Antibody variants against late expression factor 11

The starting design was an antibody Fv modelled against a largely helical face of late expression factor 11 from Alphabaculovirus. All structures and outcomes here were computed rather than measured, each effect coming from a comparison of predicted interfaces.

Target sequence: MWLFKYGSHNINVYYLNQYYFFKSDEIKLLGSKIKNLHKYRTMRTILNEHEHIDVDHVLVYLNCFTDTEDIQNFILTKVYDVILNKKTY

Starting design: VH: QVQLQESGAELMKPGASVKLSCKTSGYIFELYPLEWLKQRPGHGLEWVGEIFAFNDNIKYNEKFKGRATFTADTSSNMAYMQLSSLTTEDSAIYYCARREFIPLEGAQYWGQGTSVTVSS VL: DIVMTQSPSSLSVSAGEKVTLSCKSSQSLYSSRYQKNLLAWYQQKPGQAPKLLIYGASYRYSGVPDRFTGSGSGTDFTLTISSVQAEDLAVYYCQNLASYPFTFGAGTKLELK

Co-folded model of the target and the binder:
């Protein structure tokens, strides 16, 4: 598990069986100002159906908000480097 | 496991239209861009474009100026490319491929390719 | 459109030799958003779909042998095969992923003497 901190936010990356993932329940805590309600509801349904999601799903979810651009950039620059160097299937 | 299964070979006449399909499985279809690529002998690979079904974001290579149309059916996990006004230069193998949402990683999963032959 | 230029167009080598394939882009492929060069390398064997080898200019895709190394930045990129094996005989393509359309180079054909 890797813990990243961005401001008051904790972003945990988990690793099991050569697979990197995020926990949907933890990702749901990010973002507050919904940009597109329909897209947000669709992503919430997907996150509710999948306990573990990949970084692409995290970014698609965060894109549903207007207040997450800085967190997205942090993930793309700091968190993603860890995933890229140890990515598994 | 991720799989992309393309439709069978097509024999076409100049001026006709063809619709190619790509059936996907093993992933959440709408959350990854699905790309179409063309390969003619001696001309290498050409990027035709991509569709991101989650937000209906479609990008076309200008070389296909309104002749290519991408559609998707998320209920059946199917992507389609229709190519109109066919010429012999459209004779090629066409691939569908899935890339990561983050473009850094390129296309990781490819269909087997569909041969299209356009002859008089 | 970003033009991708690959050289040489073909290369004939003996097994065990080191080879270096060149890919040059007409514009920088560096992305400040991703802090990476958005360049991929693919291997295509006869009768098969392309297979991703390298992404982000220098990251090996899962399952790709250590003998394949991507390097370079900006507009100049290389793919190095440290000791060519028979199964490496293929056409190698580079791809721009920095801006639409995601153009490819013309390919380098690697042959065994």
């Amino acid at each position: 598990m890797w813990l990243f901190k961005y401001g008051s936010h904790n972003i945990n990356v988990y690793y099991l069986n050569q697979y990197y993932f995020f926990k949907s329940d933890e990702i749901k805590l990010l973002g507050s100002k919904i940009k597109n309600l329909h897209k947000y509801r669709t992503m919430r349904t997907i996150l509710n159906e999948h306990e573990h999601i990949d970084v692409d799903h995290v970014l698609v979810y965060l894109n549903c908000f207007t207040d997450t651009e800085d967190i997205q950039n942090f993930i793309l620059t700091k968190v993603y480097d860890v995933i890229l160097n140890k990515k598994t299937y | 496991q991720v799989q992309l299964q393309e439709s069978g070979a097509e024999l076409m006449k100049p001026g006709a239209s063809v619709k190619l399909s790509c059936k996907t499985s093993g992933y959440i279809f709408e959350l990854y861009p699905l790309e179409w690529l063309k390969q003619r002998p001696g001309h290498g690979l050409e990027w035709v474009g991509e569709i991101f079904a989650f937000n209906d974001n479609i990008k076309y290579n200008e070389k296909f100026k309104g002749r290519a149309t991408f559609t998707a059916d998320t209920s059946s996990n199917m992507a389609y490319m229709q190519l109109s006004s066919l010429t012999t230069e459209d004779s090629a193998i066409y691939y569908c491929a899935r890339r990561e949402f983050i473009p850094l990683e390129g296309a990781q999963y490819w269909g087997q390719g569909t041969s299209v032959t356009v002859s008089s | 459109d970003i033009v991708m230029t690959q050289s040489p167009s073909s290369l004939s080598v003996s097994a065990g030799e080191k080879v270096t394939l060149s890919c040059k882009s007409s514009q920088s492929l560096y992305s400040s958003r991703y802090q990476k060069n958005l360049l991929a390398w693919y291997q295509q064997k006869p009768g098969q779909a392309p297979k991703l080898l390298i992404y982000g200019a220098s990251y090996r895709y899962s399952g790709v042998p250590d003998r394949f190394t991507g390097s370079g930045s900006g507009t100049d990129f290389t793919l190095t095969i440290s000791s060519v094996q028979a199964e490496d005989l293929a056409v190698y393509y580079c791809q721009n992923l920095a801006s639409y359309p995601f153009t490819f180079g013309a390919g380098t054909k690697l042959e065994l003497k």

Numbering runs sequentially along each chain. Binder residues are labelled heavy-chain or light-chain, and unlabelled residues belong to the target. Heavy-chain CDR1 and CDR2 covered a patch around M43, I46, H57 and V60. Heavy-chain CDR3 reached from D56 across L59 to Y80, while the light chain lay along the helix bearing L76, T77, D81 and L84. Each variant was made from the best design so far, called the reference, and compared with it.

1. Light-chain Y59D replaced a CDR2 tyrosine that rested against L84. The variant ranked far worse, and the starting design remained the reference. No reliable binding arrangement emerged, but a short, charged aspartate would plausibly be a poor cover for an exposed leucine.

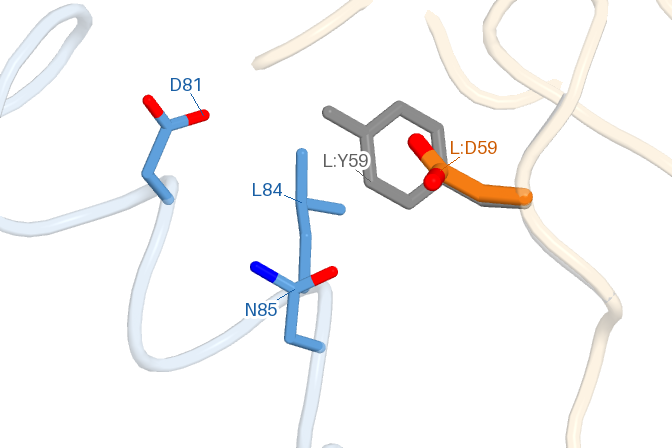
Light-chain Y59D, laid onto the earlier design's pose near D81, L84 and N85, with the old side chain gray, the new one orange and target residues blue. Only one of the repeated predictions is pictured each time, with dashes for its possible hydrogen bonds; the text counts only contacts that most of the models share.

2. Heavy-chain I102P was combined with light-chain K36R and Y59D. The isoleucine had touched V55, L59, L76 and Y80, the lysine had formed a salt bridge with D81, and the tyrosine had met L84. Predicted affinity fell sharply, and the complex could not be modelled with confidence. Light-chain Y59D had done as much alone, so little could be learned about the other two substitutions.

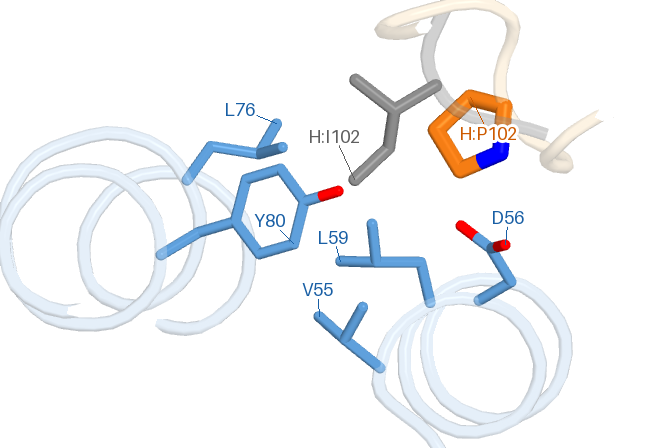
Heavy-chain I102P with V55, D56, L59, L76 and Y80.

3. Heavy-chain F101M and I102P came with light-chain Q35K. The phenylalanine had lain against D56, L59 and V60, with a backbone hydrogen bond to D56. The isoleucine had sat between V55, L59, L76 and Y80, and the glutamine against T77. The set was predicted to be very damaging and was dropped. Its placement was uncertain. Proline restricts the backbone and removes an amide hydrogen, which may have disturbed CDR3, though no variant tested it alone.

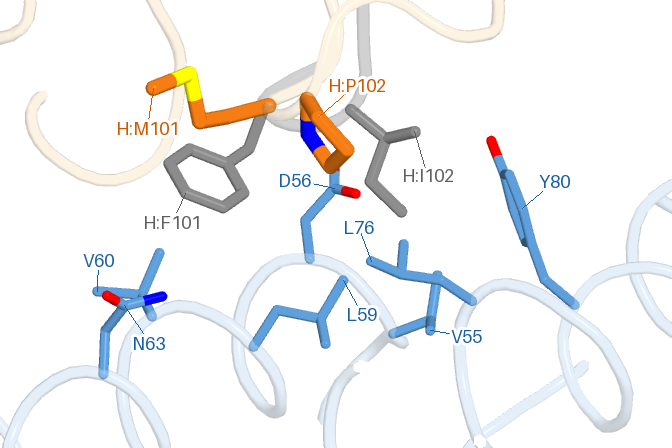
Heavy-chain I102P and F101M, laid onto the earlier design's pose near V55, D56, L59, V60, L76 and Y80.

4. Heavy-chain L31F and Y109R were joined by light-chain R33Y. The leucine had nestled among M43, I46 and H57, the tyrosine had made no lasting target contact, and the arginine had leaned on L76. Predicted binding was greatly reduced. With no dependable model of the complex, crowding by either new ring could not be distinguished from an effect within the antibody.

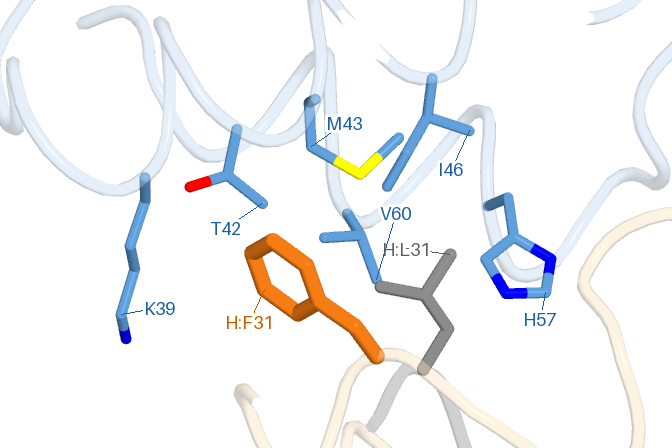
Heavy-chain L31F with K39, T42, M43, I46, H57 and V60.

5. Heavy-chain F54I exchanged a CDR2 ring that covered K39, T42, M43 and V60 for a branched aliphatic side chain. It ranked far below the reference and yielded no trustworthy pose. At this stage, the interface may have depended heavily on the ring's broad surface.

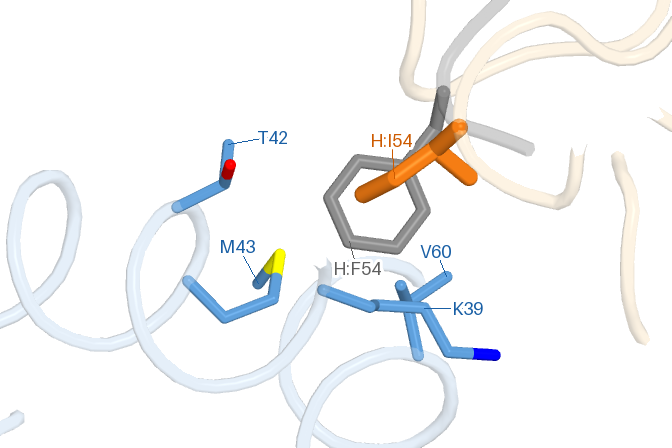
Heavy-chain F54I with K39, T42, M43 and V60.

6. Heavy-chain E100A removed a CDR3 glutamate that lay close to D54 and D56. Predicted affinity rose greatly, and this variant became the reference. The alanine only grazed D56, so the gain probably came from relieving repulsion between negative charges. Removing an unfavorable interaction can help without adding any substantial contact.

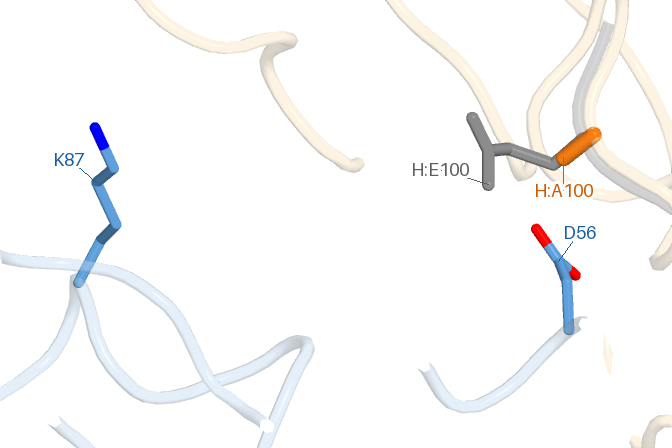
Heavy-chain E100A with D56 and K87.

7. Heavy-chain I28H, I102L and E105L were made together. Heavy-chain I28 had touched H50 and H57, heavy-chain I102 had met V55, L59, L76 and Y80 while its backbone bonded to D56, and heavy-chain E105 had hydrogen-bonded to Y80. The variant ranked worse and was set aside. The histidine kept only H50, the first leucine only L59, and the second touched Y80 without a hydrogen bond. Heavy-chain L31 also lost M43, and heavy-chain Y32 its bond to H57. This general loosening could account for the result, without implicating any one substitution.

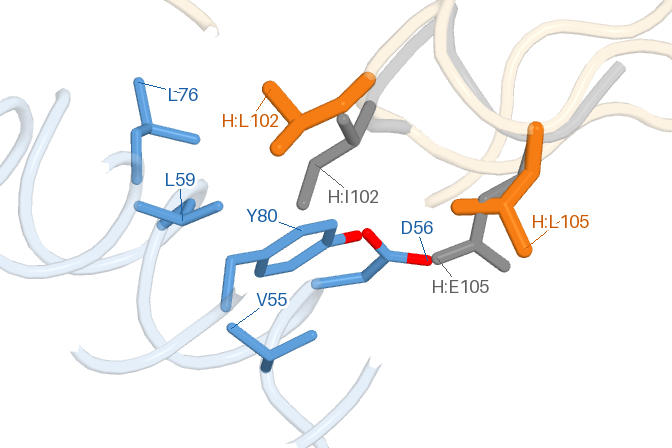
Heavy-chain I102L and E105L with V55, D56, L59, L76 and Y80.

8. Light-chain R33F replaced a CDR1 arginine that hydrogen-bonded to Q72 and lay along L76. The change was expected to reduce affinity severely, and the binder's position became uncertain. Phenylalanine could in principle cover a leucine, but it lacks the polar tip that probably anchored arginine here.

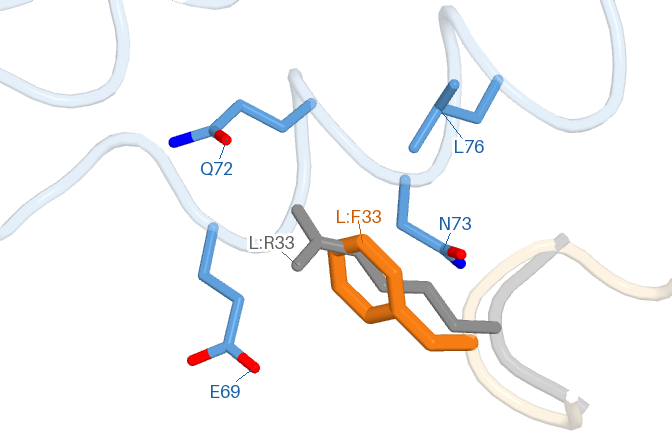
Light-chain R33F with E69, Q72, N73 and L76.

9. Heavy-chain F54M and light-chain Y59R removed two rings, one over K39, T42, M43 and V60 and the other against L84. The pair ranked far worse, with no convincing complex to inspect. Each position had already proved sensitive alone, so either substitution might have been responsible.

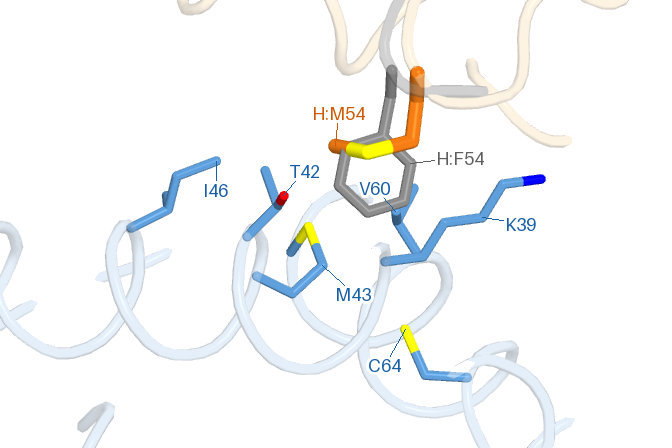
Heavy-chain F54M with K39, T42, M43, I46, V60 and C64.

10. Heavy-chain F101Y added a hydroxyl to the ring lying against D56, L59 and V60. Predicted binding was improved, and the tyrosine was carried forward. It preserved those contacts and showed a backbone hydrogen bond to D56 that the reference lacked. Because that bond did not involve the hydroxyl, the benefit may have come from a slightly better seating of the loop.

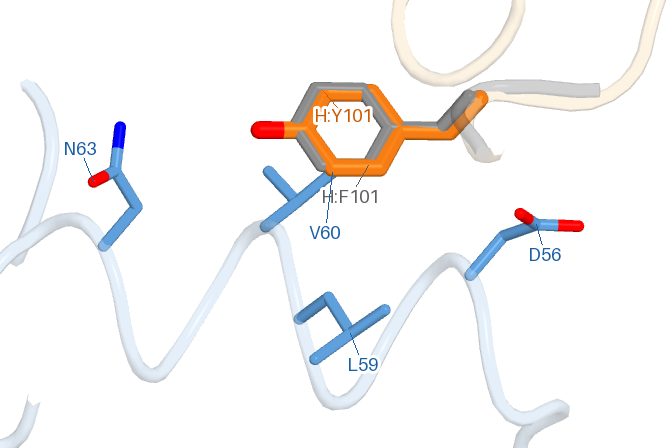
Heavy-chain F101Y with D56, L59, V60 and N63.

11. Heavy-chain F52L shrank a CDR2 residue that touched V60 in the reference. Predicted affinity dropped steeply, so the phenylalanine stayed. The leucine made no consistent target contact, and neighboring heavy-chain F54 lost its contact with C64. The ring at heavy-chain position 52 may therefore have both reached the target and supported its neighbor.

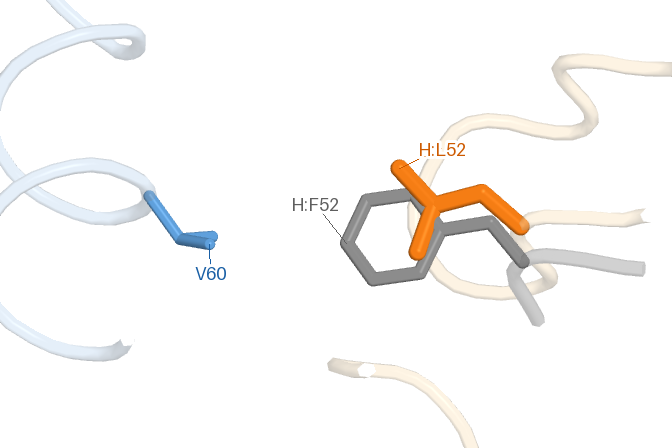
Heavy-chain F52L with V60.

12. Heavy-chain I102T was paired with light-chain K36R. The isoleucine had contacted V55, L59, L76 and Y80 and bonded to D56 through its backbone, while the lysine had paired with D81. The combination was predicted to be advantageous and became the reference. The threonine only brushed D56, L59, L76 and Y80. The arginine kept the salt bridge, added hydrogen bonds to the backbone of L76 and T77, and reached L84. Meanwhile heavy-chain E105 lost Y80 and sat near the like charge of D56. The arginine's richer contacts offered a plausible explanation, but neither substitution was isolated.

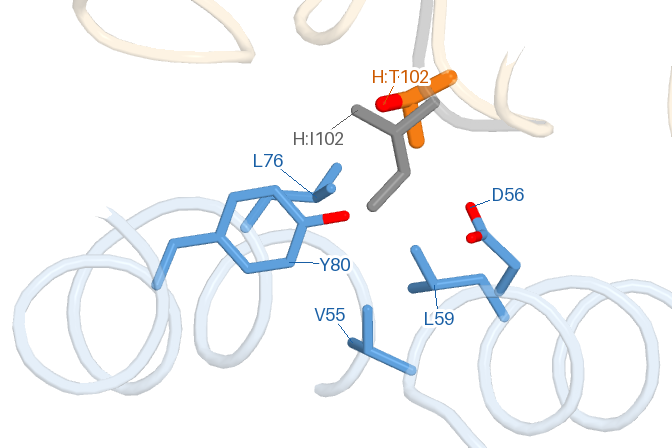
Heavy-chain I102T with V55, D56, L59, L76 and Y80.

13. Heavy-chain F54I was tried on this reference, where the ring touched K39, T42, M43, V60 and C64. It ranked worse, although by less than in variant 5, and was not kept. Isoleucine held K39, M43 and V60 but missed T42 and C64, while heavy-chain N55 traded a packing contact with K39 for a hydrogen bond. In this setting, the smaller side chain seemed to cover the patch less fully.

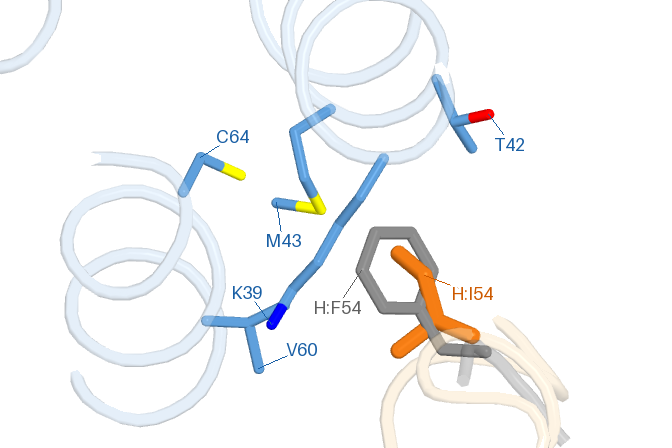
Heavy-chain F54I with K39, T42, M43, V60 and C64.

14. Heavy-chain F54Y put a hydroxyl on the same ring, which spanned K39, T42, M43, V60 and C64. Predicted binding was reduced. The tyrosine gained a hydrogen bond to the backbone of K39 but no longer touched C64. The bond may not have repaid the cost of accommodating a polar group on this mostly nonpolar patch.

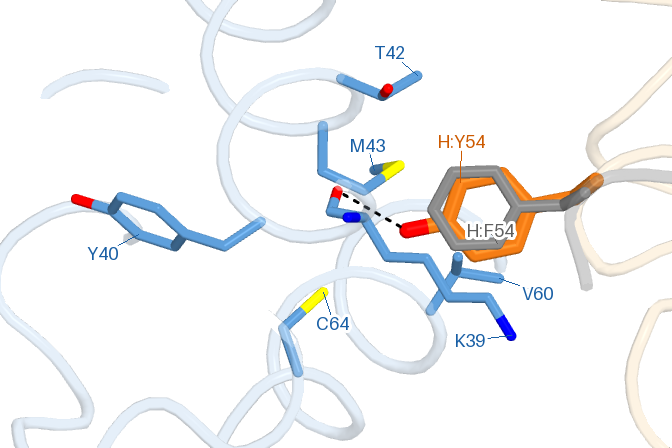
Heavy-chain F54Y with K39, Y40, T42, M43, V60 and C64.

15. Light-chain R33N shortened the residue that now hydrogen-bonded to Q72 and N73 and rested on L76. Predicted affinity fell, and the arginine was retained. Asparagine lost both bonds and only skimmed L76 and T77. Together with variant 8, this suggested that the position needed length as well as polarity.

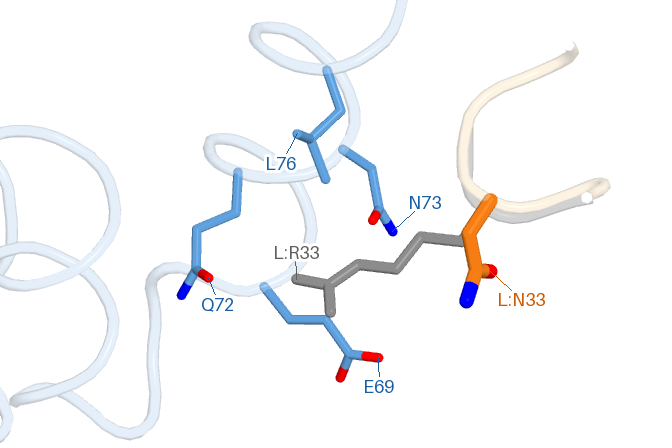
Light-chain R33N with E69, Q72, N73 and L76.

16. Heavy-chain F54I, A100K and E105W were introduced together. The phenylalanine had covered K39, T42, M43, V60 and C64, the alanine had scarcely met D56, and the glutamate had sat near that same aspartate. The variant ranked better, and all three substitutions entered the reference. Isoleucine kept all those contacts except C64, lysine lay against D56, and tryptophan hydrogen-bonded to Y80 while covering Y80 and L84. Heavy-chain N55 gained a hydrogen bond to K39 and heavy-chain T102 a backbone bond to D56. Heavy-chain Y101 shifted its packing from D56 to N63, and heavy-chain Y32 lost D54 and D56. Since heavy-chain F54I alone had ranked worse, the gain probably came from the CDR3 pair, which reversed the charge near D56 and added aromatic surface. Their separate contributions remained unknown.

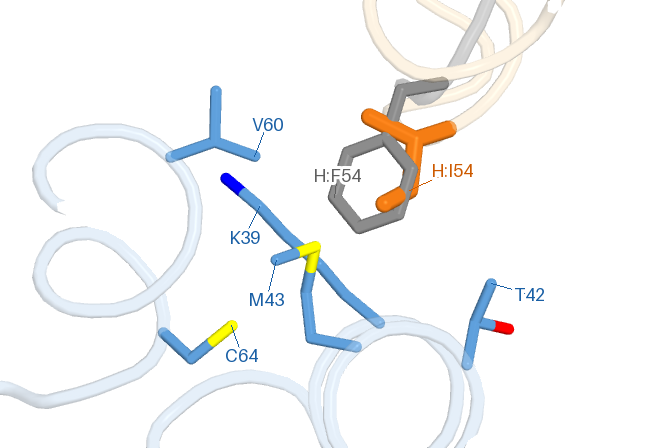
Heavy-chain F54I with K39, T42, M43, V60 and C64.

17. Heavy-chain N55Q lengthened the residue hydrogen-bonded to K39, and light-chain Y59F removed the hydroxyl from the ring on L84. The pair was expected to reduce affinity and was not adopted. Glutamine touched K39 without the bond, while phenylalanine still met L84. Heavy-chain L104 lost L84, although light-chain R36 regained a salt bridge with D81. The lost contacts may have mattered, but the cost could not be assigned to either substitution.

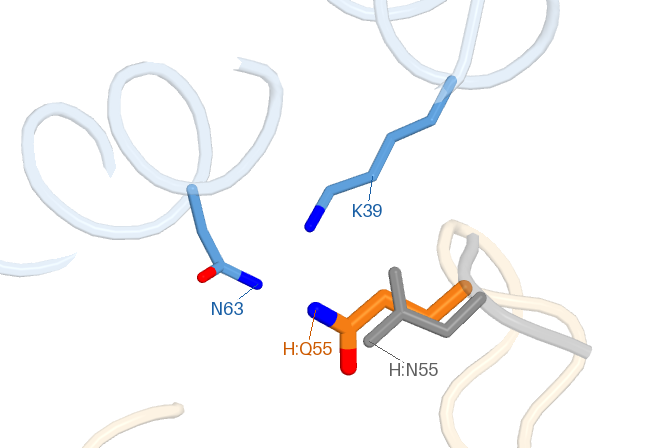
Heavy-chain N55Q with K39 and N63.

18. Heavy-chain L34M changed a residue with no regular target contact, and heavy-chain I54F restored the ring where isoleucine touched K39, T42, M43 and V60. Predicted binding was essentially unchanged, so the reference stood. Methionine made no steady contact either, and phenylalanine recovered C64. Heavy-chain Y32 regained its bond to D54 and heavy-chain Y101 moved from N63 back to D56, but heavy-chain N55 lost its bond to K39. These exchanges may have balanced out. Unless the methionine masked a difference, the ring's advantage had faded in this background.

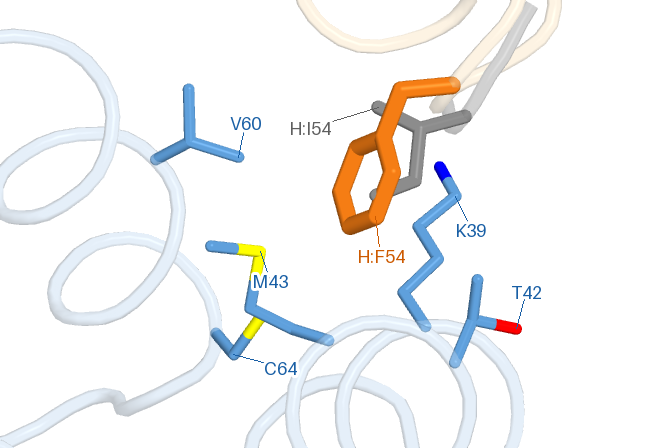
Heavy-chain I54F with K39, T42, M43, V60 and C64.

The best design overall was variant 16, which ranked far better than the start and had a confidently predicted interface. It carried heavy-chain F54I, E100K, F101Y, I102T and E105W, with light-chain K36R.

Final design: VH: QVQLQESGAELMKPGASVKLSCKTSGYIFELYPLEWLKQRPGHGLEWVGEIFAINDNIKYNEKFKGRATFTADTSSNMAYMQLSSLTTEDSAIYYCARRKYTPLWGAQYWGQGTSVTVSS VL: DIVMTQSPSSLSVSAGEKVTLSCKSSQSLYSSRYQRNLLAWYQQKPGQAPKLLIYGASYRYSGVPDRFTGSGSGTDFTLTISSVQAEDLAVYYCQNLASYPFTFGAGTKLELK

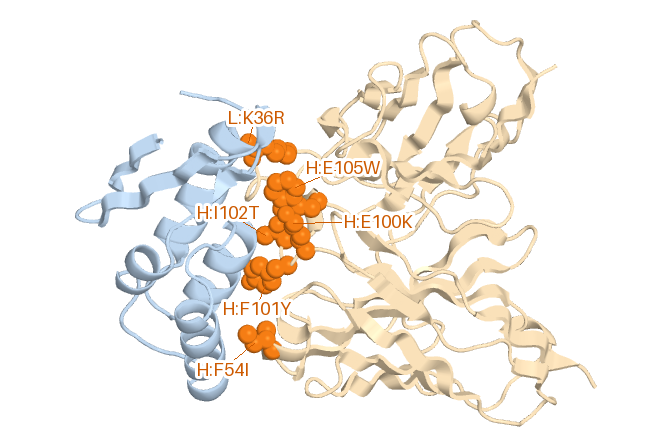
The whole final complex, with the target pale blue, the binder pale orange and the side chains that differ from the start as orange spheres.

The predictions favored, most clearly, avoiding negative charge near D54 and D56. Alanine at heavy-chain position 100 was a large improvement on glutamate, and lysine served in the best design. Beside it, tyrosine at heavy-chain position 101 covered L59 and V60, and threonine at heavy-chain position 102 ended up hydrogen-bonded to D56 and Y80.

The nonpolar patches appeared to want substantial hydrophobic cover. Around M43 and V60, this meant leucine at heavy-chain position 31, phenylalanine at 52, and phenylalanine or, with the remodelled CDR3, isoleucine at 54. Around Y80 and L84, the best design used heavy-chain L104 and W105 with light-chain Y55 and Y59. Long arginines at light-chain positions 33 and 36 suited the same helix, the first reaching E69 and Q72 and the second the backbone of L76.

The predictions argued against aspartate at light-chain position 59, phenylalanine or asparagine at light-chain position 33, leucine at heavy-chain position 52 and tyrosine at heavy-chain position 54. Proline at heavy-chain position 102 was also suspect, though it appeared only in combinations.